Editing a nanobody against a Flavobacterium DUF4348 protein

The target was a DUF4348 domain-containing protein from Flavobacterium.

Target sequence: MKKYFLMFFVLIASLSSASYAQNTKTTVEDFNIFFDKFNSDSKFQVSRVIFPLKYQVNNEDFELTDYTMSKDKYKVLTLNRKSDEKYLKRTLSIKKHKATLQQRGLDNGIYVDYIFELKDNKWFLKTWIDQST

Starting nanobody, numbered sequentially like the target: QVQLQESGGGLVQAGGSLRLSCTTSGLTISRVVLSWFRQAPGEEREFVGAILRPGGGTDYADSVKGRFTISRDNAKNTFYLQMNSLKTEDTAVYYCAASRLPSFRYVSDLDYWGQGTQVTVSS

The two are predicted to dock like this:
Amino acid sequence: MKKYFLMFFVLIASLSSASYAQNTKTTVEDFNIFFDKFNSDSKFQVSRVIFPLKYQVNNEDFELTDYTMSKDKYKVLTLNRKSDEKYLKRTLSIKKHKATLQQRGLDNGIYVDYIFELKDNKWFLKTWIDQST
Amino acid sequence: QVQLQESGGGLVQAGGSLRLSCTTSGLTISRVVLSWFRQAPGEEREFVGAILRPGGGTDYADSVKGRFTISRDNAKNTFYLQMNSLKTEDTAVYYCAASRLPSFRYVSDLDYWGQGTQVTVSS
């Protein structure tokens, strides 16, 4: 009786620890809520960029070239303007730890992927890949 | 040390044509998007049109589409705005502006600005 009762308390404590870990995962920031604030609050956006910001742009031979940007050189982005959809198509793919926003020009050479990473239950802009012409 | 300078503004009658120039220094013009904006008295700067990096094409505001054409001369480090069929509503200060990013339709998208050139369209 006492031995089974002790094992039962250990099992309950283990389940409580698992429940705590599960509750921590349920506090994962929702990407759409993050993305709305990212695009509307410039201080929030800057706080959610990984600096130094690494990004890639095509060179004149259409080879991706690596660049970095310090925080003081960063220019605030707006990636959800509905009026831009007259000239480009946006496709958003949200996965467990990564989100990708593709921008593709309608009758123009825009071709950019913006890549977001989930880190410590919060979304960050990690990089972008600019293959525009 | 980036500089943009507009020129070619002036007085023109409605229905006429005018060509603006944007001369650049300190930029590799094949690596930027160049936009034209305009500002009438008491109004905000409004988008007129843009030329993307080579092969990327152009984009125009609905109010000027079919009348205005943007082009680039790499050898002269110069962009042009050809304005045809001008209307009195086209009267404004015209600005050129450039971005190293493929963002170009809003004032906040542009990194570098010219001083502006006045265009006046008389009836």

Every structure and every effect on binding described here was predicted by computer, and none was measured.

The first candidate carried R105D, in the binder's CDR3, where the arginine had rested against the target's Y87. The edit was predicted to be harmful, and the starting design remained the running best. The complex could no longer be modelled with confidence, so there were no new contacts to read. One possible reason was charge, since a long positive side chain had become a short negative one near the target's acidic D84.

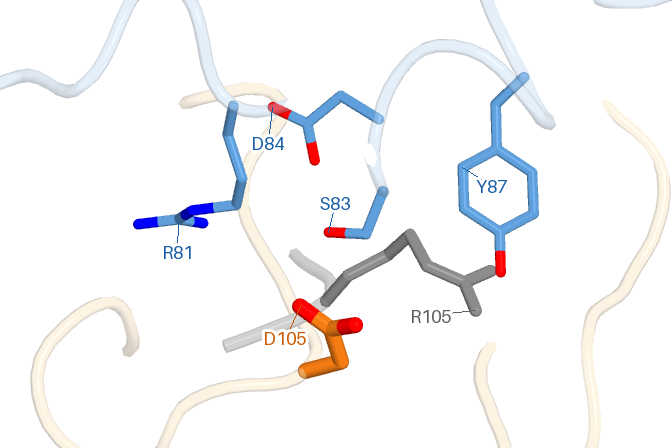
The R105D edit near the target's R81, S83, D84 and Y87, with the old side chain in gray, the new one in orange and target residues in blue. Here and below, any dashes link polar atoms that lie close in one sampled model; the description keeps to bonds found in a majority of the models.

Next came G57S, in CDR2, at a glycine that had made no lasting contact with the target. This was predicted to be very helpful, and it became the running best. The serine hydrogen-bonded to the backbone of the target's G109, while its own backbone paired with that of T133. The surrounding contacts shifted too: the binder's P54 settled against the target's N58, while the binder's R31 and G56 gave up hydrogen bonds to N58 and G109, respectively. A small polar residue had probably helped seat the loop against the end of the target chain.

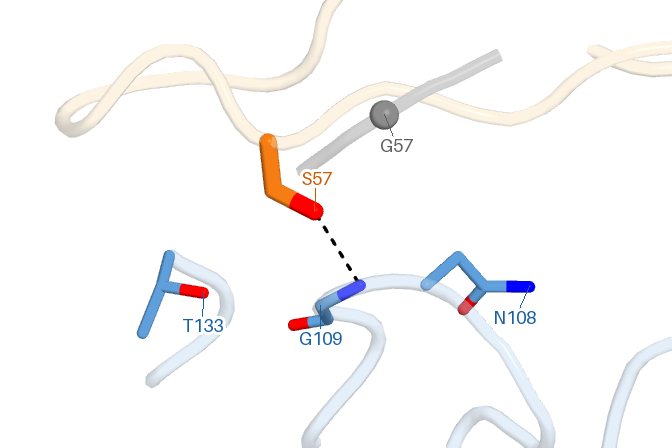
The G57S edit, with the target's N108, G109 and T133.

We stayed in CDR2 for P54N. The proline had nestled among the target's N58, N59, F62 and T133. The prediction was strongly harmful, and the edit was dropped. Asparagine formed hydrogen bonds with N58 and N59 but lost touch with F62 and T133. Polar groups must shed water to form such bonds, so these may have been poor payment for the fit and stiffness of a proline ring.

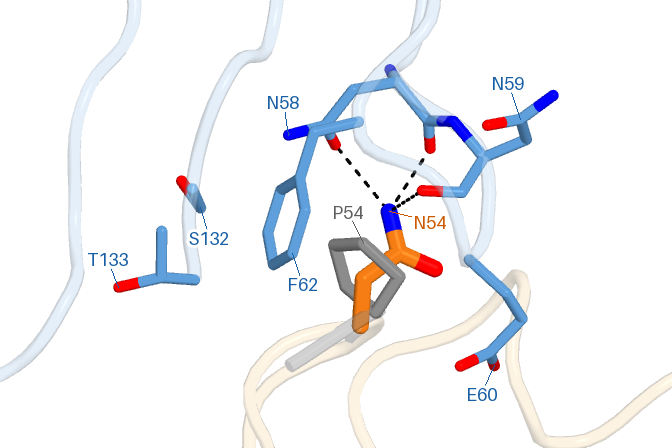
The P54N edit, with the target's N58, N59, F62 and T133.

In CDR3, D109Q replaced an aspartate that formed a salt bridge with the target's R81 and a backbone hydrogen bond to K75. It too was predicted to be very harmful and was left behind. No reliable arrangement of the two proteins emerged. Glutamine is longer and neutral, which suggested that this basic patch of the target preferred a negative partner.

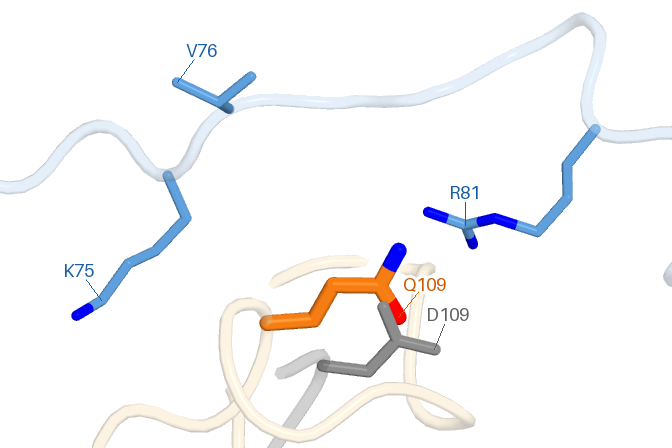
The D109Q edit, with the target's K75, V76 and R81.

The following candidate combined F104Y and Y106H in CDR3. The binder's F104 had leaned on the target's I110, while Y106 had lain against R81 and hydrogen-bonded to S83 and D84. Together they were predicted to be helpful, and both entered the running best. Y104 kept the contact with I110. H106 preserved the tyrosine's contacts and added a hydrogen bond to R81, although the binder's D109 lost its backbone bond to the target's K75. Histidine can both donate and accept hydrogen bonds, which suits such a mixed polar site, but this candidate alone could not tell us which edit mattered.

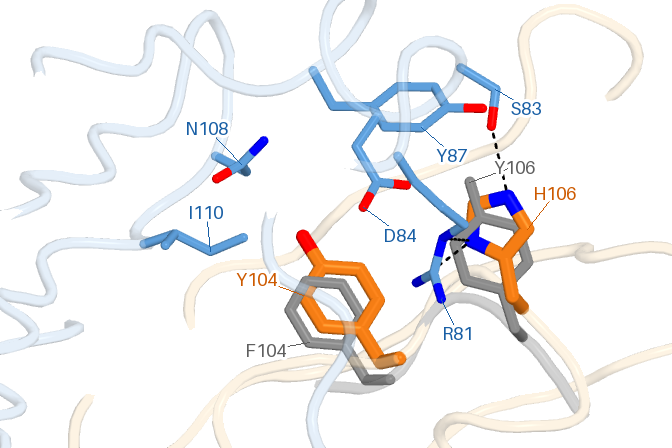
The F104Y and Y106H edits, with the target's R81, S83, D84 and I110.

P54N was then tried on this new background, where the proline touched the target's N58, N59, E60, F62 and T133. Once again it was predicted to be very harmful, and proline stayed. The asparagine bonded to the backbone from N58 through E60, yet F62 and T133 slipped out of reach, and the binder's D111 lost its salt bridge to the target's K75. Extra hydrogen bonds apparently could not replace the proline's fit.

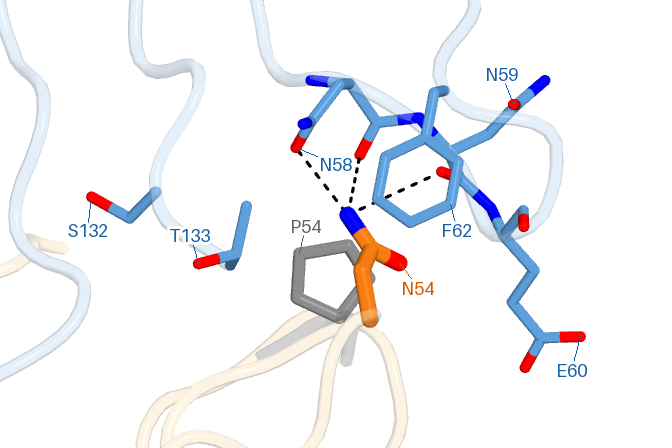
The P54N edit, with the target's N58, N59, E60, F62 and T133.

With R105F, an aromatic ring took the place of the CDR3 arginine beside the target's Y87. The result was a harmful prediction, so the running best stood. Phenylalanine actually touched more of the target, reaching D84, Y87, L88 and I110, but the salt bridge from the binder's D111 to the target's K75 disappeared. Both replacements at position 105 had removed a positive charge near D84, which might explain why the broader contact did not pay.

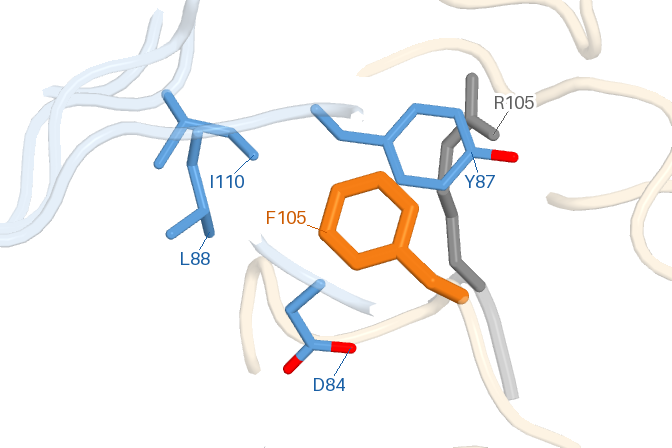
The R105F edit, with the target's D84, Y87, L88 and I110.

H106Y restored the original tyrosine in place of the histidine that bonded to the target's R81, S83 and D84. It was predicted to be harmless, with no real gain either, and histidine was retained. Tyrosine lay against R81 and S83 and hydrogen-bonded to S83. Because the rings were about equivalent here, the earlier paired gain probably owed more to F104Y, though its unchanged contact with the target's I110 did not explain why.

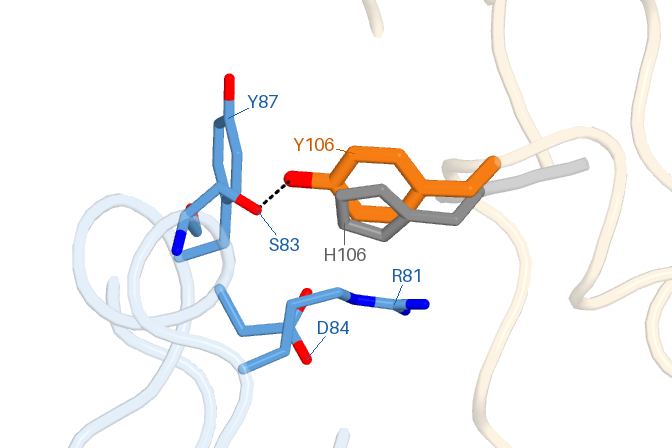
The H106Y edit, with the target's R81, S83 and D84.

Another candidate, P54Q, replaced the CDR2 proline lying between the target's N58 to F62 stretch and T133. A strongly harmful prediction ruled it out. The longer amide reached F62 and bonded to the backbone of N58 and N59, but it missed T133. Touching F62 was therefore not enough, and the proline's shape or its restraint on the loop seemed more important.

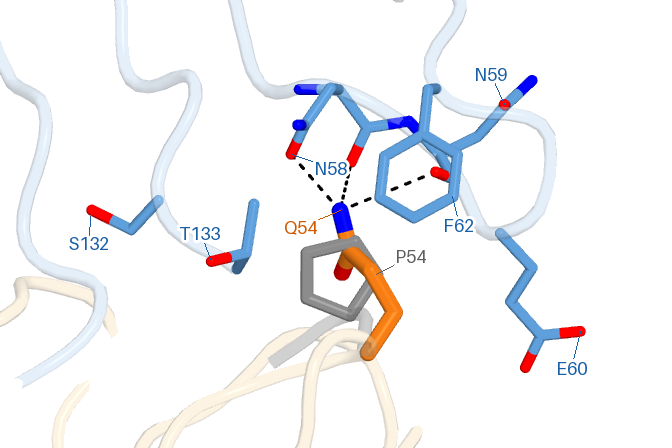
The P54Q edit, with the target's N58, N59, F62 and T133.

L101D changed a CDR3 leucine that sat against the target's K75 and W128. This edit was predicted to be very harmful and was not kept. Aspartate still touched W128 but formed no salt bridge with K75, and hydrogen bonds from the binder's H106 to the target's S83 and from the binder's S108 to K75 were lost. The site probably needed a greasy side chain to cover the tryptophan and the lysine's hydrocarbon stem.

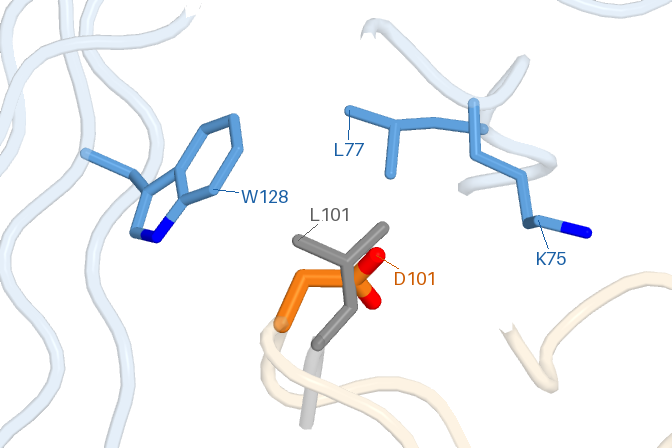
The L101D edit, with the target's K75, L77 and W128.

Then G56Q in CDR2 was paired with L110Y in CDR3. Both old residues had bonded through their backbones, G56 to the target's T133 and L110 to its K75. The pair was predicted to be very harmful, and neither went forward. Both bonds survived, and the binder's P102 even gained contact with the target's Y114 and W128, so the contacts did not account for the result. The loop may have needed glycine's freedom, but the blame could not be assigned.

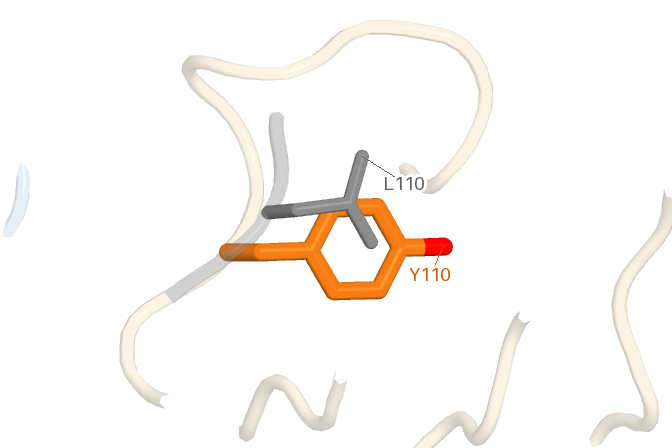
The L110Y edit, with no target residue close enough to be drawn.

G55K and D111L also came together. The binder's G55 had paired its backbone with the target's T133, and D111 had formed a salt bridge with K75. Their predicted effect was severely harmful, leaving the running best unchanged. Lysine kept the backbone bond and leaned on F62 and T133, while leucine merely grazed K73 and K75. The binder's P54 also lost the target's F62. Either the missing charge pair or crowding in CDR2 could have been responsible.

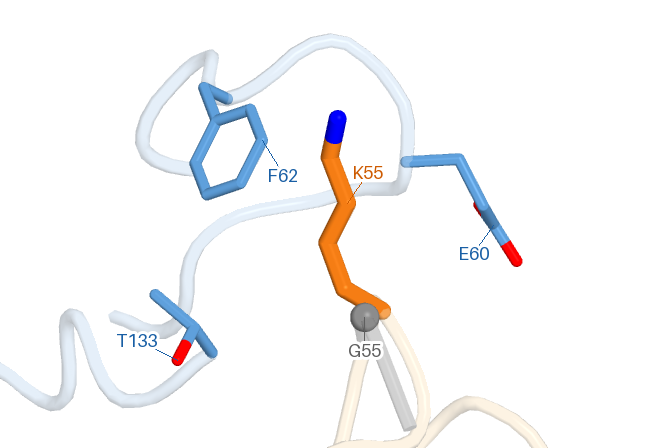
The G55K edit, with the target's E60, F62 and T133.

The next candidate joined P54I to H106Y. The proline had touched the target's N58, N59, E60, F62 and T133, and the histidine its R81, S83 and D84. The combination was predicted to be very harmful and was set aside. Isoleucine kept the proline's partners except T133, while tyrosine held on to R81 and S83. Since H106Y alone had been harmless, P54I was the likely cause, suggesting that hydrophobicity could not stand in for proline.

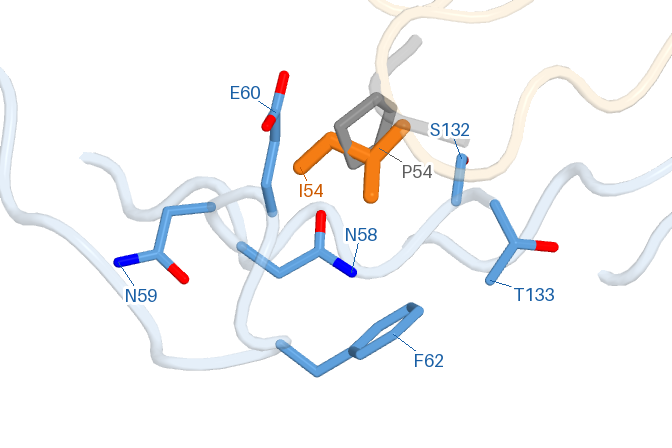
The P54I edit, with the target's N58, N59, F62 and T133.

S57G and P102G put glycines into CDR2 and CDR3. The serine had hydrogen-bonded with the target's T133, and the proline had rested on V112 and D130. This candidate was predicted to be very harmful, and both edits were discarded. Its placement on the target was too uncertain to interpret. Undoing the helpful serine could have been enough, so we learned little about glycine at position 102.

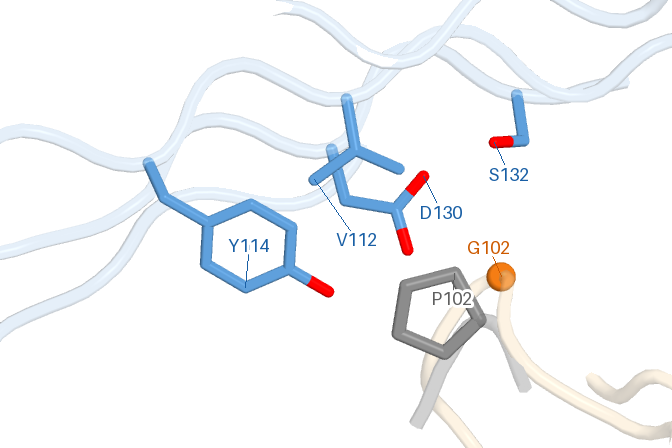
The P102G edit, with the target's V112, Y114, D130 and S132.

H106W offered a larger ring in place of the histidine bonded to the target's R81, S83 and D84. Harmful was the prediction, and histidine stayed. Tryptophan lay against R81 and S83 but hydrogen-bonded only to D84. Histidine and tyrosine had both bonded to S83, so the bulkier ring may have been unable to align with that partner.

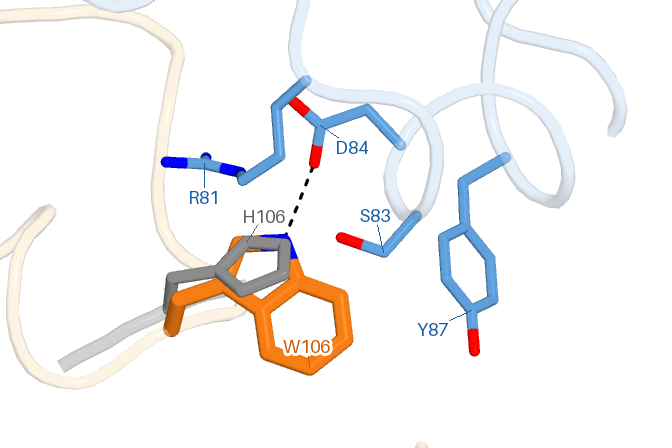
The H106W edit, with the target's R81, S83 and D84.

P54H exchanged the proline beside the target's N58, N59, E60, F62 and T133 for an aromatic ring. It was predicted to be harmful, though less so than the other changes here, and was not adopted. Histidine kept most of those neighbors and bonded to the N58 backbone. Like every replacement at this position, however, it lost T133, as did the binder's G56 in this case. Proline seemed best able to hold the loop against both parts of the site.

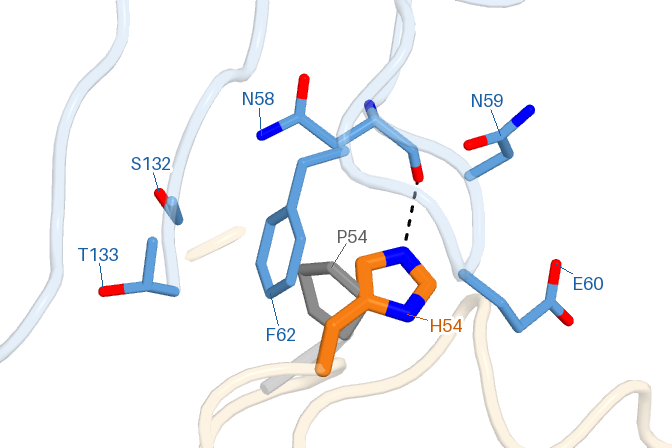
The P54H edit, with the target's N58, N59, F62 and T133.

R53G and D109W changed charged residues in CDR2 and CDR3. The binder's R53 had touched the target's V57 and formed a salt bridge with D130, while D109 had bridged to R81. The pair was predicted to be highly harmful and was rejected. No trustworthy complex was obtained. That echoed D109Q, so the loss of the aspartate might have sufficed, and the arginine's own contribution remained unknown.

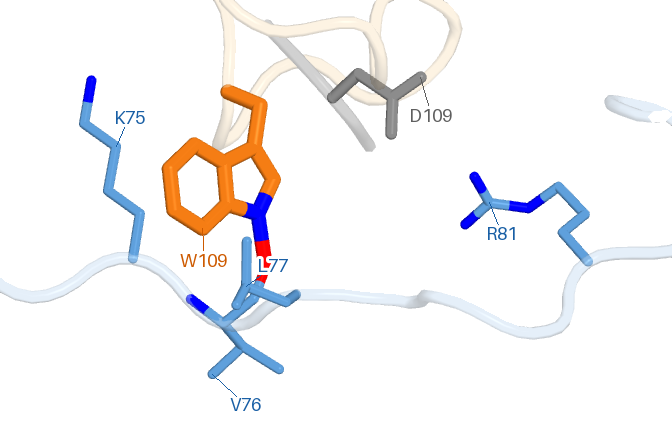
The D109W edit, with the target's K75, L77 and R81.

P102A trimmed the CDR3 proline that rested on the target's V112 and D130. It was predicted to be helpful and became the running best. Alanine only brushed I110, V112, D130 and S132, so added contact was an unlikely explanation. Releasing the proline's constraint may have let the loop settle more comfortably.

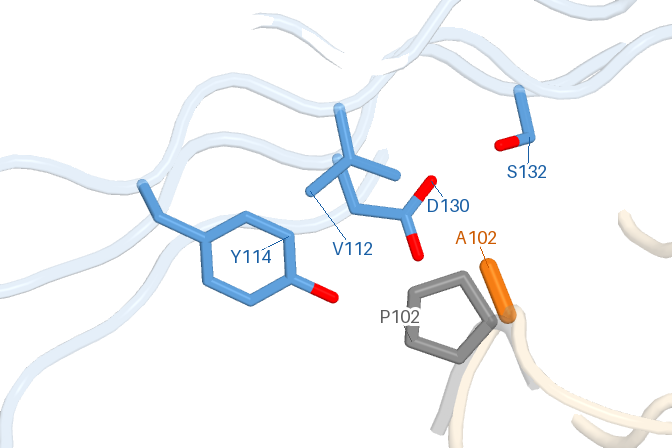
The P102A edit, with the target's V112, Y114, D130 and S132.

That candidate was the best overall. It carried G57S, P102A, F104Y and Y106H, had a confidently modelled interface, and was predicted to be far better than the start.

Final sequence: QVQLQESGGGLVQAGGSLRLSCTTSGLTISRVVLSWFRQAPGEEREFVGAILRPGGSTDYADSVKGRFTISRDNAKNTFYLQMNSLKTEDTAVYYCAASRLASYRHVSDLDYWGQGTQVTVSS

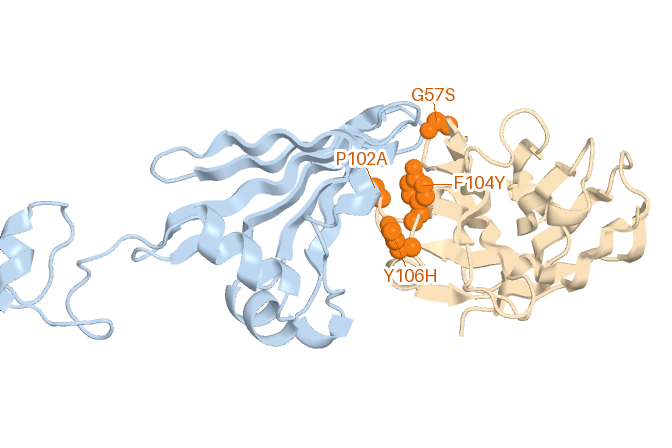
The final complex, with the target in pale blue, the binder in pale orange and the side chains that differ from the start as orange spheres.

So what did this target want? In CDR2, the predictions favored proline at 54, against the target's N58, N59, F62 and T133, and a small polar serine at 57. The glycines between them also bonded to T133, though they were changed only in paired edits. In CDR3, they favored a hydrophobic L101 against the target's W128, a small alanine at 102, probably tyrosine at 104 against I110, and arginine at 105 beside Y87. Histidine or tyrosine suited position 106, facing the target's R81 and S83.

The predictions also favored keeping the charge pairs, most clearly the binder's D109 with the target's R81, and more tentatively the binder's D111 with K75 and R53 with D130. They argued against replacing P54, putting an acid at 101 or 105, or enlarging 106 to tryptophan. They also warned against judging an edit by added contacts alone, since several losing side chains made new ones while a helpful alanine hardly touched the target.